Designing a nanobody against a BlaI/MecI/CopY family regulator

The target is a BlaI/MecI/CopY family transcriptional regulator from Bacillota: MAKHIVLSDGEWKLMKLLWENHPMTLGDMVEAMQDDTAWSKGTIFTMLRRMSTKGVIRMDDSGKYQQYYPVLQKEEAEQAETRSFLERVYDGSVGMMLSAMAHECKLSKSEIDELYEIIREAREEEK

The starting nanobody, numbered sequentially rather than by an antibody scheme: QVQLQESGGGLVQAGGSLRLSCAASGNEDDIYMLGWYRQAPGKEREFVAAIDDDGDTDYADSVKGRFTISRDNAKNTVYLQMNSLKPEDTAVYYCASLDGEYWGQGTQVTVSS

Modelled complex:
Amino acid sequence: MAKHIVLSDGEWKLMKLLWENHPMTLGDMVEAMQDDTAWSKGTIFTMLRRMSTKGVIRMDDSGKYQQYYPVLQKEEAEQAETRSFLERVYDGSVGMMLSAMAHECKLSKSEIDELYEIIREAREEEK
Amino acid sequence: QVQLQESGGGLVQAGGSLRLSCAASGNEDDIYMLGWYRQAPGKEREFVAAIDDDGDTDYADSVKGRFTISRDNAKNTVYLQMNSLKPEDTAVYYCASLDGEYWGQGTQVTVSS
Repeated sequence: MAKHIVLSDGEWKLMKLLWENHPMTLGDMVEAMQDDTAWSKGTIFTMLRRMSTKGVIRMDDSGKYQQYYPVLQKEEAEQAETRSFLERVYDGSVGMMLSAMAHECKLSKSEIDELYEIIREAREEEK
Repeated sequence: QVQLQESGGGLVQAGGSLRLSCAASGNEDDIYMLGWYRQAPGKEREFVAAIDDDGDTDYADSVKGRFTISRDNAKNTVYLQMNSLKPEDTAVYYCASLDGEYWGQGTQVTVSS
């Protein structure tokens, strides 16, 4: 299977900004984050540079200010996070995860019906 | 306005060392967050090293372990200690603010084999 990039909590915050509005400068990102975190401008810069090295964003150095664009697609990041969580917490067992949700969550009848259809459709696609 | 002036470039043999300096002056609050970039002839400018307002450092993979960035806040000066120099380190080295707003004029580093 293809390797999946899993984002840290901080990287998720920066990627969400970029998926909604790009390009952004370092200053744009500092301003967008000022009510959310205590991160300094230098911390955000270091995160952006390392994210660029990982290939999840890219930096355009052609203008007066360096501008950042997302490269990793949001759906790709979501799939990788879901896979990672399932493996880390439930040892890859979808059944254990669903059992835990059923025991800990008060699922409405509509939510239960929705899950049932999802499972039924997945079984229908089985070879 | 912020002015950045690099010094310390020159010719050195492979395996040698150089220390670059970047003196910052002006009335701007951002002179405490600086980085080094370099550009070899015919190539795009690339990141080398940075130091933030907390003193935390970051390095390009190609120089990690060989270069060290540091800052003297009393002198408003950032240094780049370059050890174990290789011919591929030959470039013009630029000091710049982290947002890319201010750039020095560059200092030439030439590493002969």

Every structure and binding outcome here comes from computation, not experiment.

The first parent is the starting nanobody, which has no reliable placement on the target and so no contacts to assign. What does D30E+D58Y+E101M, one mutation in each of its CDR loops, do?

Prediction: The variant ranks lower. It also lacks a reliable placement, so contacts cannot explain the drop.

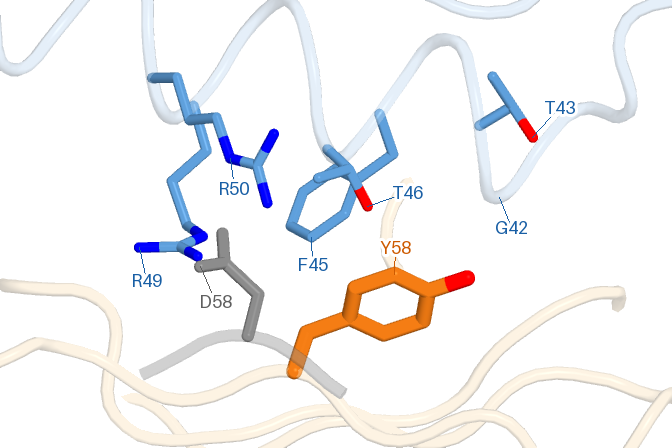
D58Y near target F45, T46, R49 and R50, with the old side chain gray, the new one orange and target residues blue. In every panel, a dashed line is a polar contact in that particular model; the discussion ignores those that don't recur across predictions.

How does the same parent respond to D30L+M33E+T57Y, in CDR1 and CDR2?

Prediction: The combination is deleterious. The binding mode remains uncertain, leaving no structural explanation.

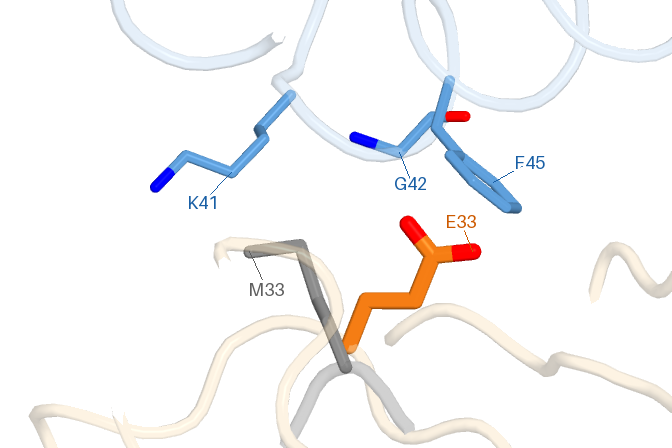
M33E near target K41, G42 and F45.

What about D56T+D99H+E101N, which replaces acidic residues in CDR2 and CDR3?

Prediction: This greatly boosts binding, and the variant becomes the parent. A defined interface appears. Binder T56 hydrogen-bonds to target S40 and rests against G42. Binder H99 lies against target L26 and Y65 and hydrogen-bonds to T25 and the backbones of G27 and Q66. Binder N101 touches target D61 and Y65 and hydrogen-bonds to the backbones of D61 and G63. Shedding negative charge near target D61 may help, but no mutation can take individual credit.

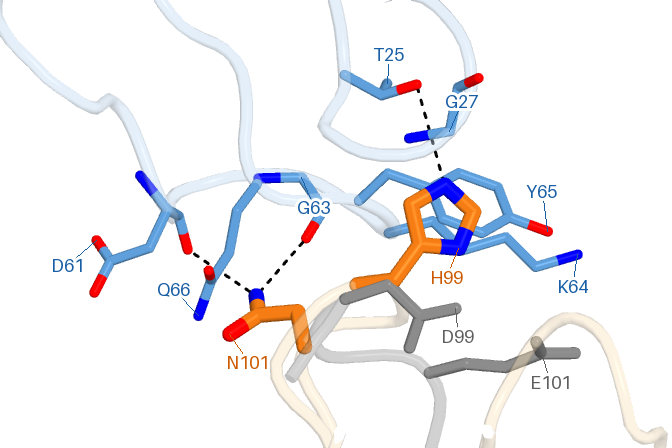
D99H and E101N with target T25, G27, D61, G63, Y65 and Q66.

Binder D58, in CDR2, forms a salt bridge with target R49 and hydrogen-bonds to T46, both in a helix. What follows from D58A?

Prediction: The variant ranks far lower. Alanine only grazes target F45 and T46. Binder D52 gains a hydrogen bond to the target K41 backbone, while H99 loses touch with target L26. A methyl group offers neither charge nor a hydrogen-bond acceptor, which probably explains the cost.

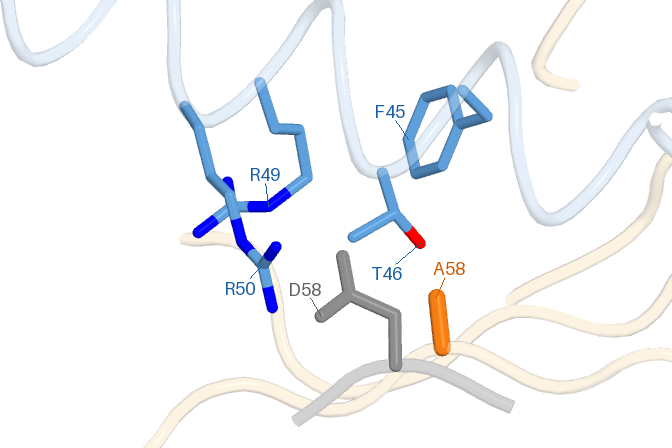
D58A with target F45, T46, R49 and R50.

In CDR3, binder L98 leans against target F45. How does L98F compare?

Prediction: It is beneficial and is carried forward. Phenylalanine meets the same target residue, while binder N101 loses contact with target Y65. No new partner explains the gain, though the broader aromatic surface may fit F45 better.

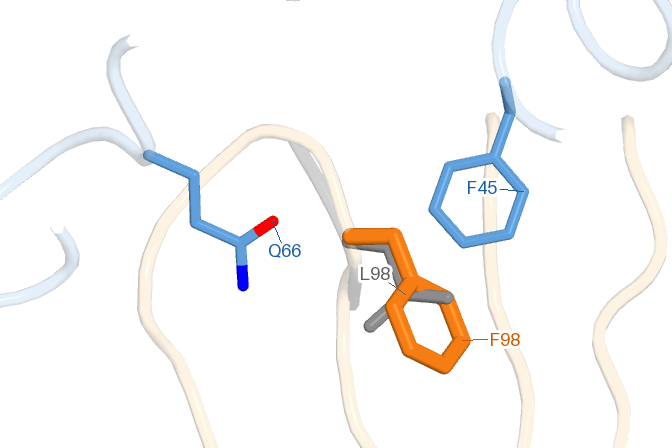
L98F with target F45 and Q66.

With binder F98 now against target F45, what is the effect of F98I?

Prediction: It diminishes binding. Isoleucine still reaches F45 and adds a backbone hydrogen bond to target Q66. However, binder Y32 loses its hydrogen bond to target G27, and H99 loses its bond to target T25. In this parent, the branched side chain may seat the neighbouring loops less well.

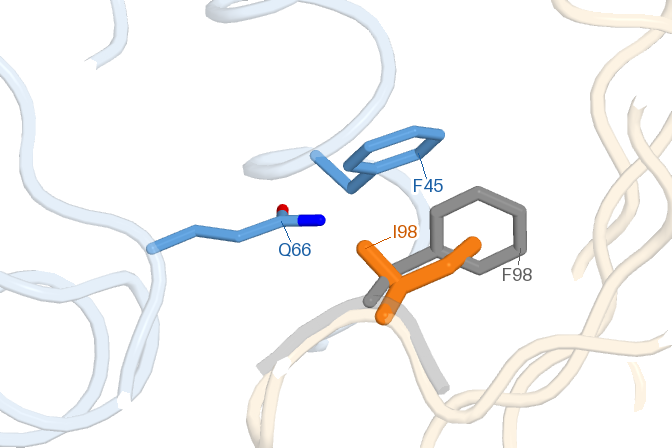
F98I with target F45 and Q66.

Binder D53 and D58 form salt bridges with target K41 and R49, respectively, and N101 hydrogen-bonds along the backbone of the target's D61–K64 loop. Where does D53A+D58E+N101E rank?

Prediction: Far below the parent, with no dependable placement left. Removing one acid, lengthening another and putting a negative charge beside target D61 could each contribute.

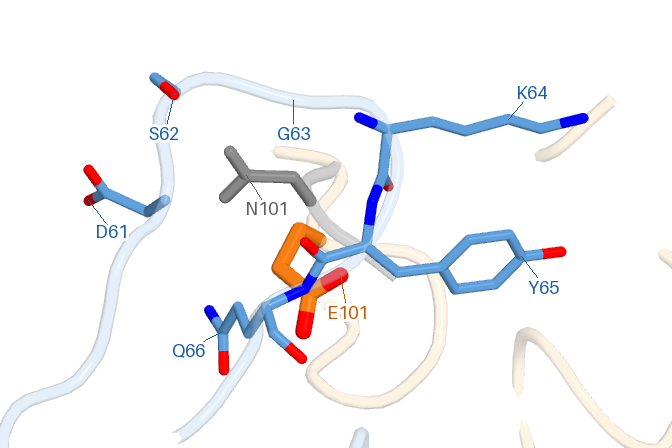
N101E, laid onto the parent's pose, with the target loop from D61 to Q66.

Binder Y32 touches target L26 and K41 and hydrogen-bonds to G27. Binder D53 pairs with that same lysine, and H99 bonds to target T25, G27 and Q66. How does Y32D+D53E+H99Y fare?

Prediction: The variant ranks lower. Binder D32 and E53 both form salt bridges with target K41, and Y99 rests on L26, G27 and K41. The hydrogen bonds of Y32 and H99 disappear, as does one from binder D30 to target Y65. The added charge pairing apparently cannot cover those losses.

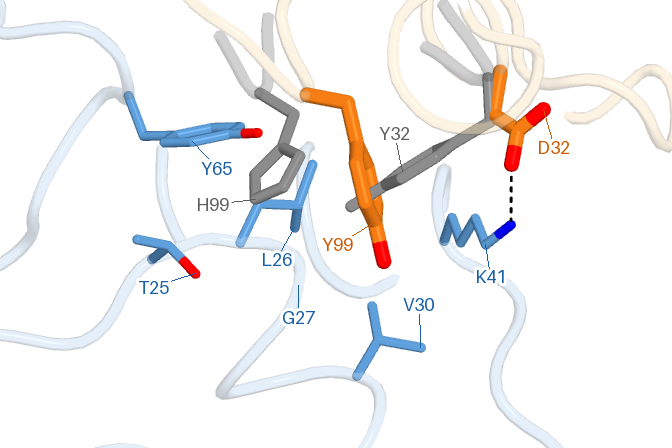
H99Y and Y32D with target T25, L26, G27, K41 and Y65.

Binder D30 hydrogen-bonds to target Y65, M33 nestles against target L26, G42 and F45, and the backbone of binder Y59 bonds to target R49. What happens with D30F+M33E+Y59N?

Prediction: The set is strongly deleterious, and the model can no longer place the nanobody with confidence. Pushing glutamate into a nonpolar patch is a plausible cause. M33E was also in an earlier lower-ranking variant, but is never tested alone.

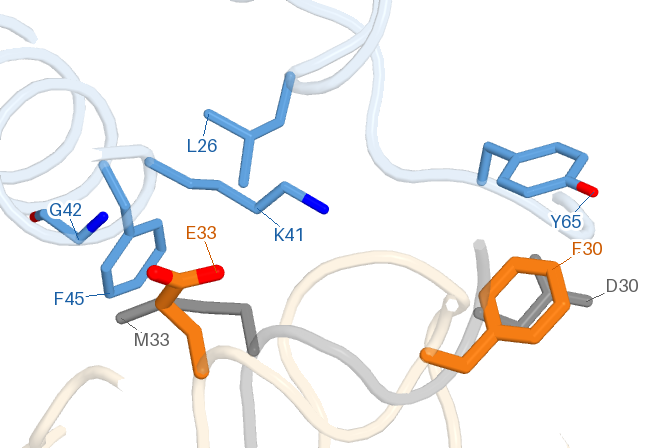
M33E and D30F with target L26, K41, G42, F45 and Y65.

Binder S97 only brushes target Q66, while D58 holds target T46 and R49, and H99 bonds to target T25, G27 and Q66. What does D58E+S97R+H99Y do?

Prediction: It sharply diminishes binding. Binder E58 forms salt bridges with target R49 and R50 but gives up the T46 hydrogen bond. Binder R97 finds no stable partner, and Y99 touches target L26, G27 and Y65 without histidine's hydrogen bonds. Binder D30 and Y32 lose theirs too. Again, extra charge pairing seems a poor trade for these bonds.

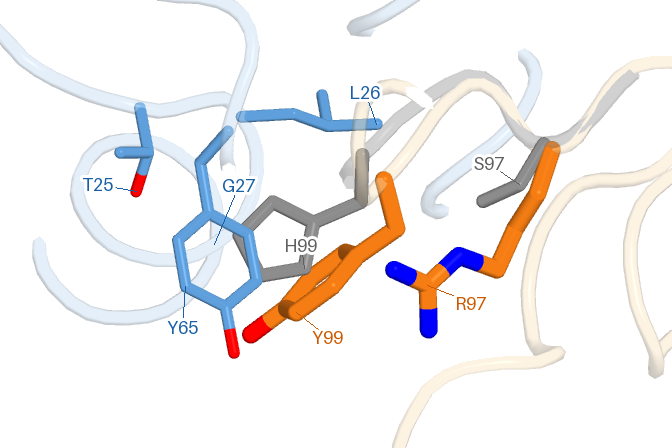
H99Y and S97R with target T25, L26, G27 and Y65.

Binder Y59 bonds through its backbone to target R49, S97 skims target Q66, and N101 grips the target's D61–K64 loop. How does Y59R+S97N+N101G compare?

Prediction: It ranks much lower. Binder R59 hardly reaches target R49, N97 makes no lasting contact, and G101 only grazes target K64 and Q66. Binder H99 also loses its bond to target T25. Glycine has no amide side chain to offer the loop, which may be part of the cost.

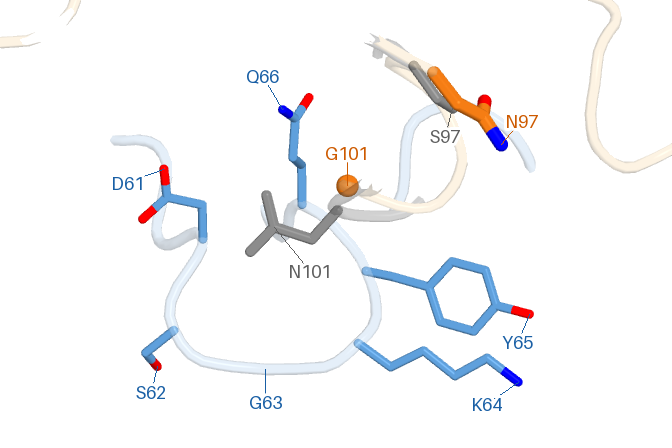
N101G and S97N with the target loop from D61 to Q66.

Binder Y32 contacts target L26, G27 and K41, while binder T56 and Y59 hydrogen-bond to target S40 and R49, respectively. What comes of Y32P+T56I+Y59F?

Prediction: The combination is deleterious. Binder P32 keeps only target K41, I56 sits against S40 and G42 without a hydroxyl to bond with, and F59 scarcely meets R49. Binder S97 gains a backbone bond to target Q66, but the lost polar contacts probably outweigh it.

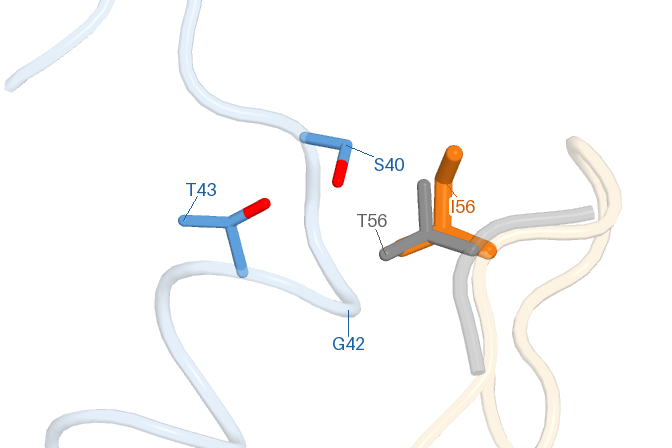
T56I with target S40, G42 and T43.

Binder M33 spans target L26, G42 and F45, F98 also touches target F45, and G100 only skirts target K64, Y65 and Q66. What is the result of M33L+F98I+G100A?

Prediction: The variant ranks higher and becomes the parent. Binder L33 and I98 both contact target F45, I98 bonds through its backbone to Q66, and A100 settles against Y65. Binder D30 gains a salt bridge with target K64 and closer contact with Y65, and D52 bonds to target S40, although H99 loses its bonds to target T25 and G27. Since F98I alone was deleterious, the gain likely comes from L33, A100 or the way the mutations fit together.

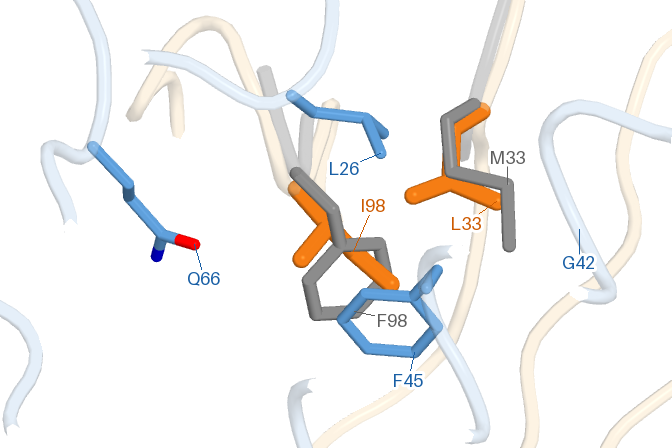
M33L and F98I with target L26, G42, F45 and Q66.

Binder N101 now touches target Q66 and still hydrogen-bonds to the backbones of D61 and G63. What does N101D, which keeps nearly the same shape, do?

Prediction: It greatly diminishes binding. The nanobody adopts a different pose, with D101 near the like-charged target D9. Aspartate cannot donate hydrogen bonds as asparagine does and may be repelled by target D61, which would explain why it leaves that loop.

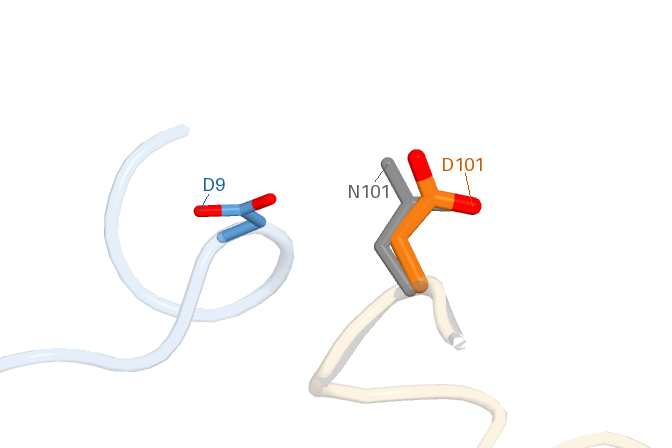
N101D near target D9, with the parent laid onto the variant's pose.

Binder Y32 rests on target K41, D53 forms a salt bridge with it, and Y59 just brushes target R49. How does Y32F+D53Y+Y59F fare?

Prediction: It falls below the parent. Binder F32 adds contact with target L26 and F59 makes a backbone bond to R49, but Y53 has no steady partner. Binder D30 loses its salt bridge with target K64, and D52 its bond to target S40. The missing salt bridges are a likely, though unisolated, cause.

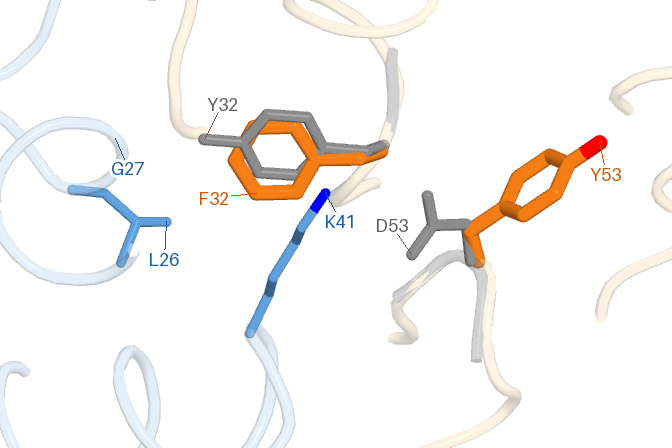
Y32F and D53Y with target L26, G27 and K41.

Binder H99 lies against target L26 and pairs backbone to backbone with Q66. What does H99Y do alone?

Prediction: It is deleterious. Tyrosine touches target L26, G27 and Y65, but the Q66 bond goes, along with binder D30's salt bridge to target K64. Every variant carrying Y99 lacks that backbone bond, suggesting that the larger ring shifts CDR3.

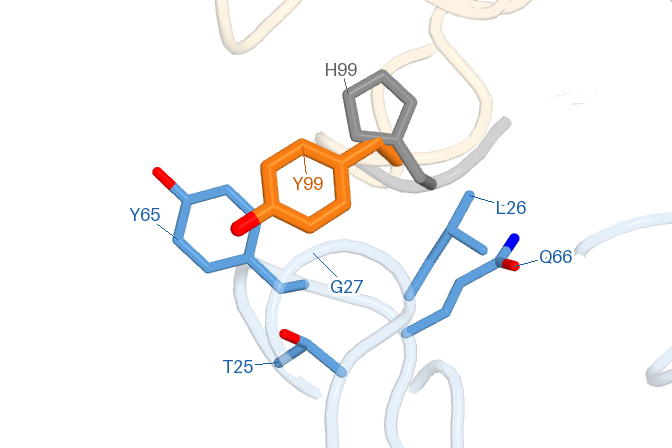
H99Y with target T25, L26, G27, Y65 and Q66.

The best design carries M33L+D56T+L98I+D99H+G100A+E101N. It ranks far above the start and has a confidently predicted interface: QVQLQESGGGLVQAGGSLRLSCAASGNEDDIYLLGWYRQAPGKEREFVAAIDDDGTTDYADSVKGRFTISRDNAKNTVYLQMNSLKPEDTAVYYCASIHANYWGQGTQVTVSS

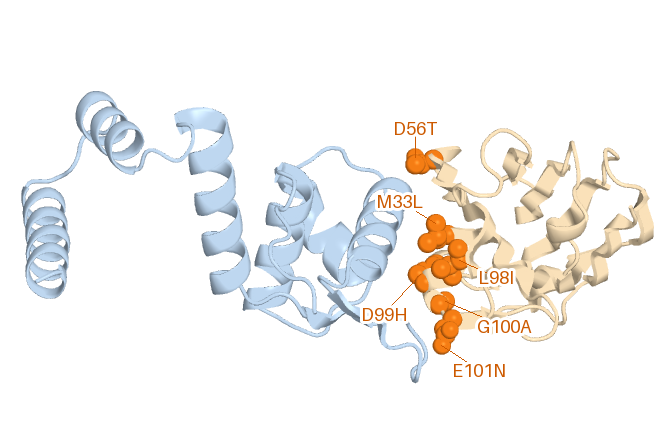
The final complex, with the target pale blue, the binder pale orange and side chains that differ from the start as orange spheres.

For this target, the predictions favor a nonpolar patch bordered by well-placed polar groups. Target F45 is covered by binder L33, F47, A50 and I98. Position 98 is hydrophobic in every variant, with phenylalanine preferred beside M33 and G100, and isoleucine accommodated alongside L33 and A100.

Single mutations give the clearest support to three polar binder residues: aspartate at 58 for target T46 and R49, histidine at 99 beside target L26 and Q66, and neutral asparagine at 101 for the backbones of target D61 and G63. With less direct evidence, the predictions also favor acids at binder 30 and 53 facing target K64 and K41, a hydroxyl at 56 for target S40, and a small nonpolar residue at 100 against target Y65.

They argue against removing the acid at binder 58, placing an acid at 101 or tyrosine at 99, and, more tentatively, putting charge at 33 or trading hydrogen bonds for additional salt bridges.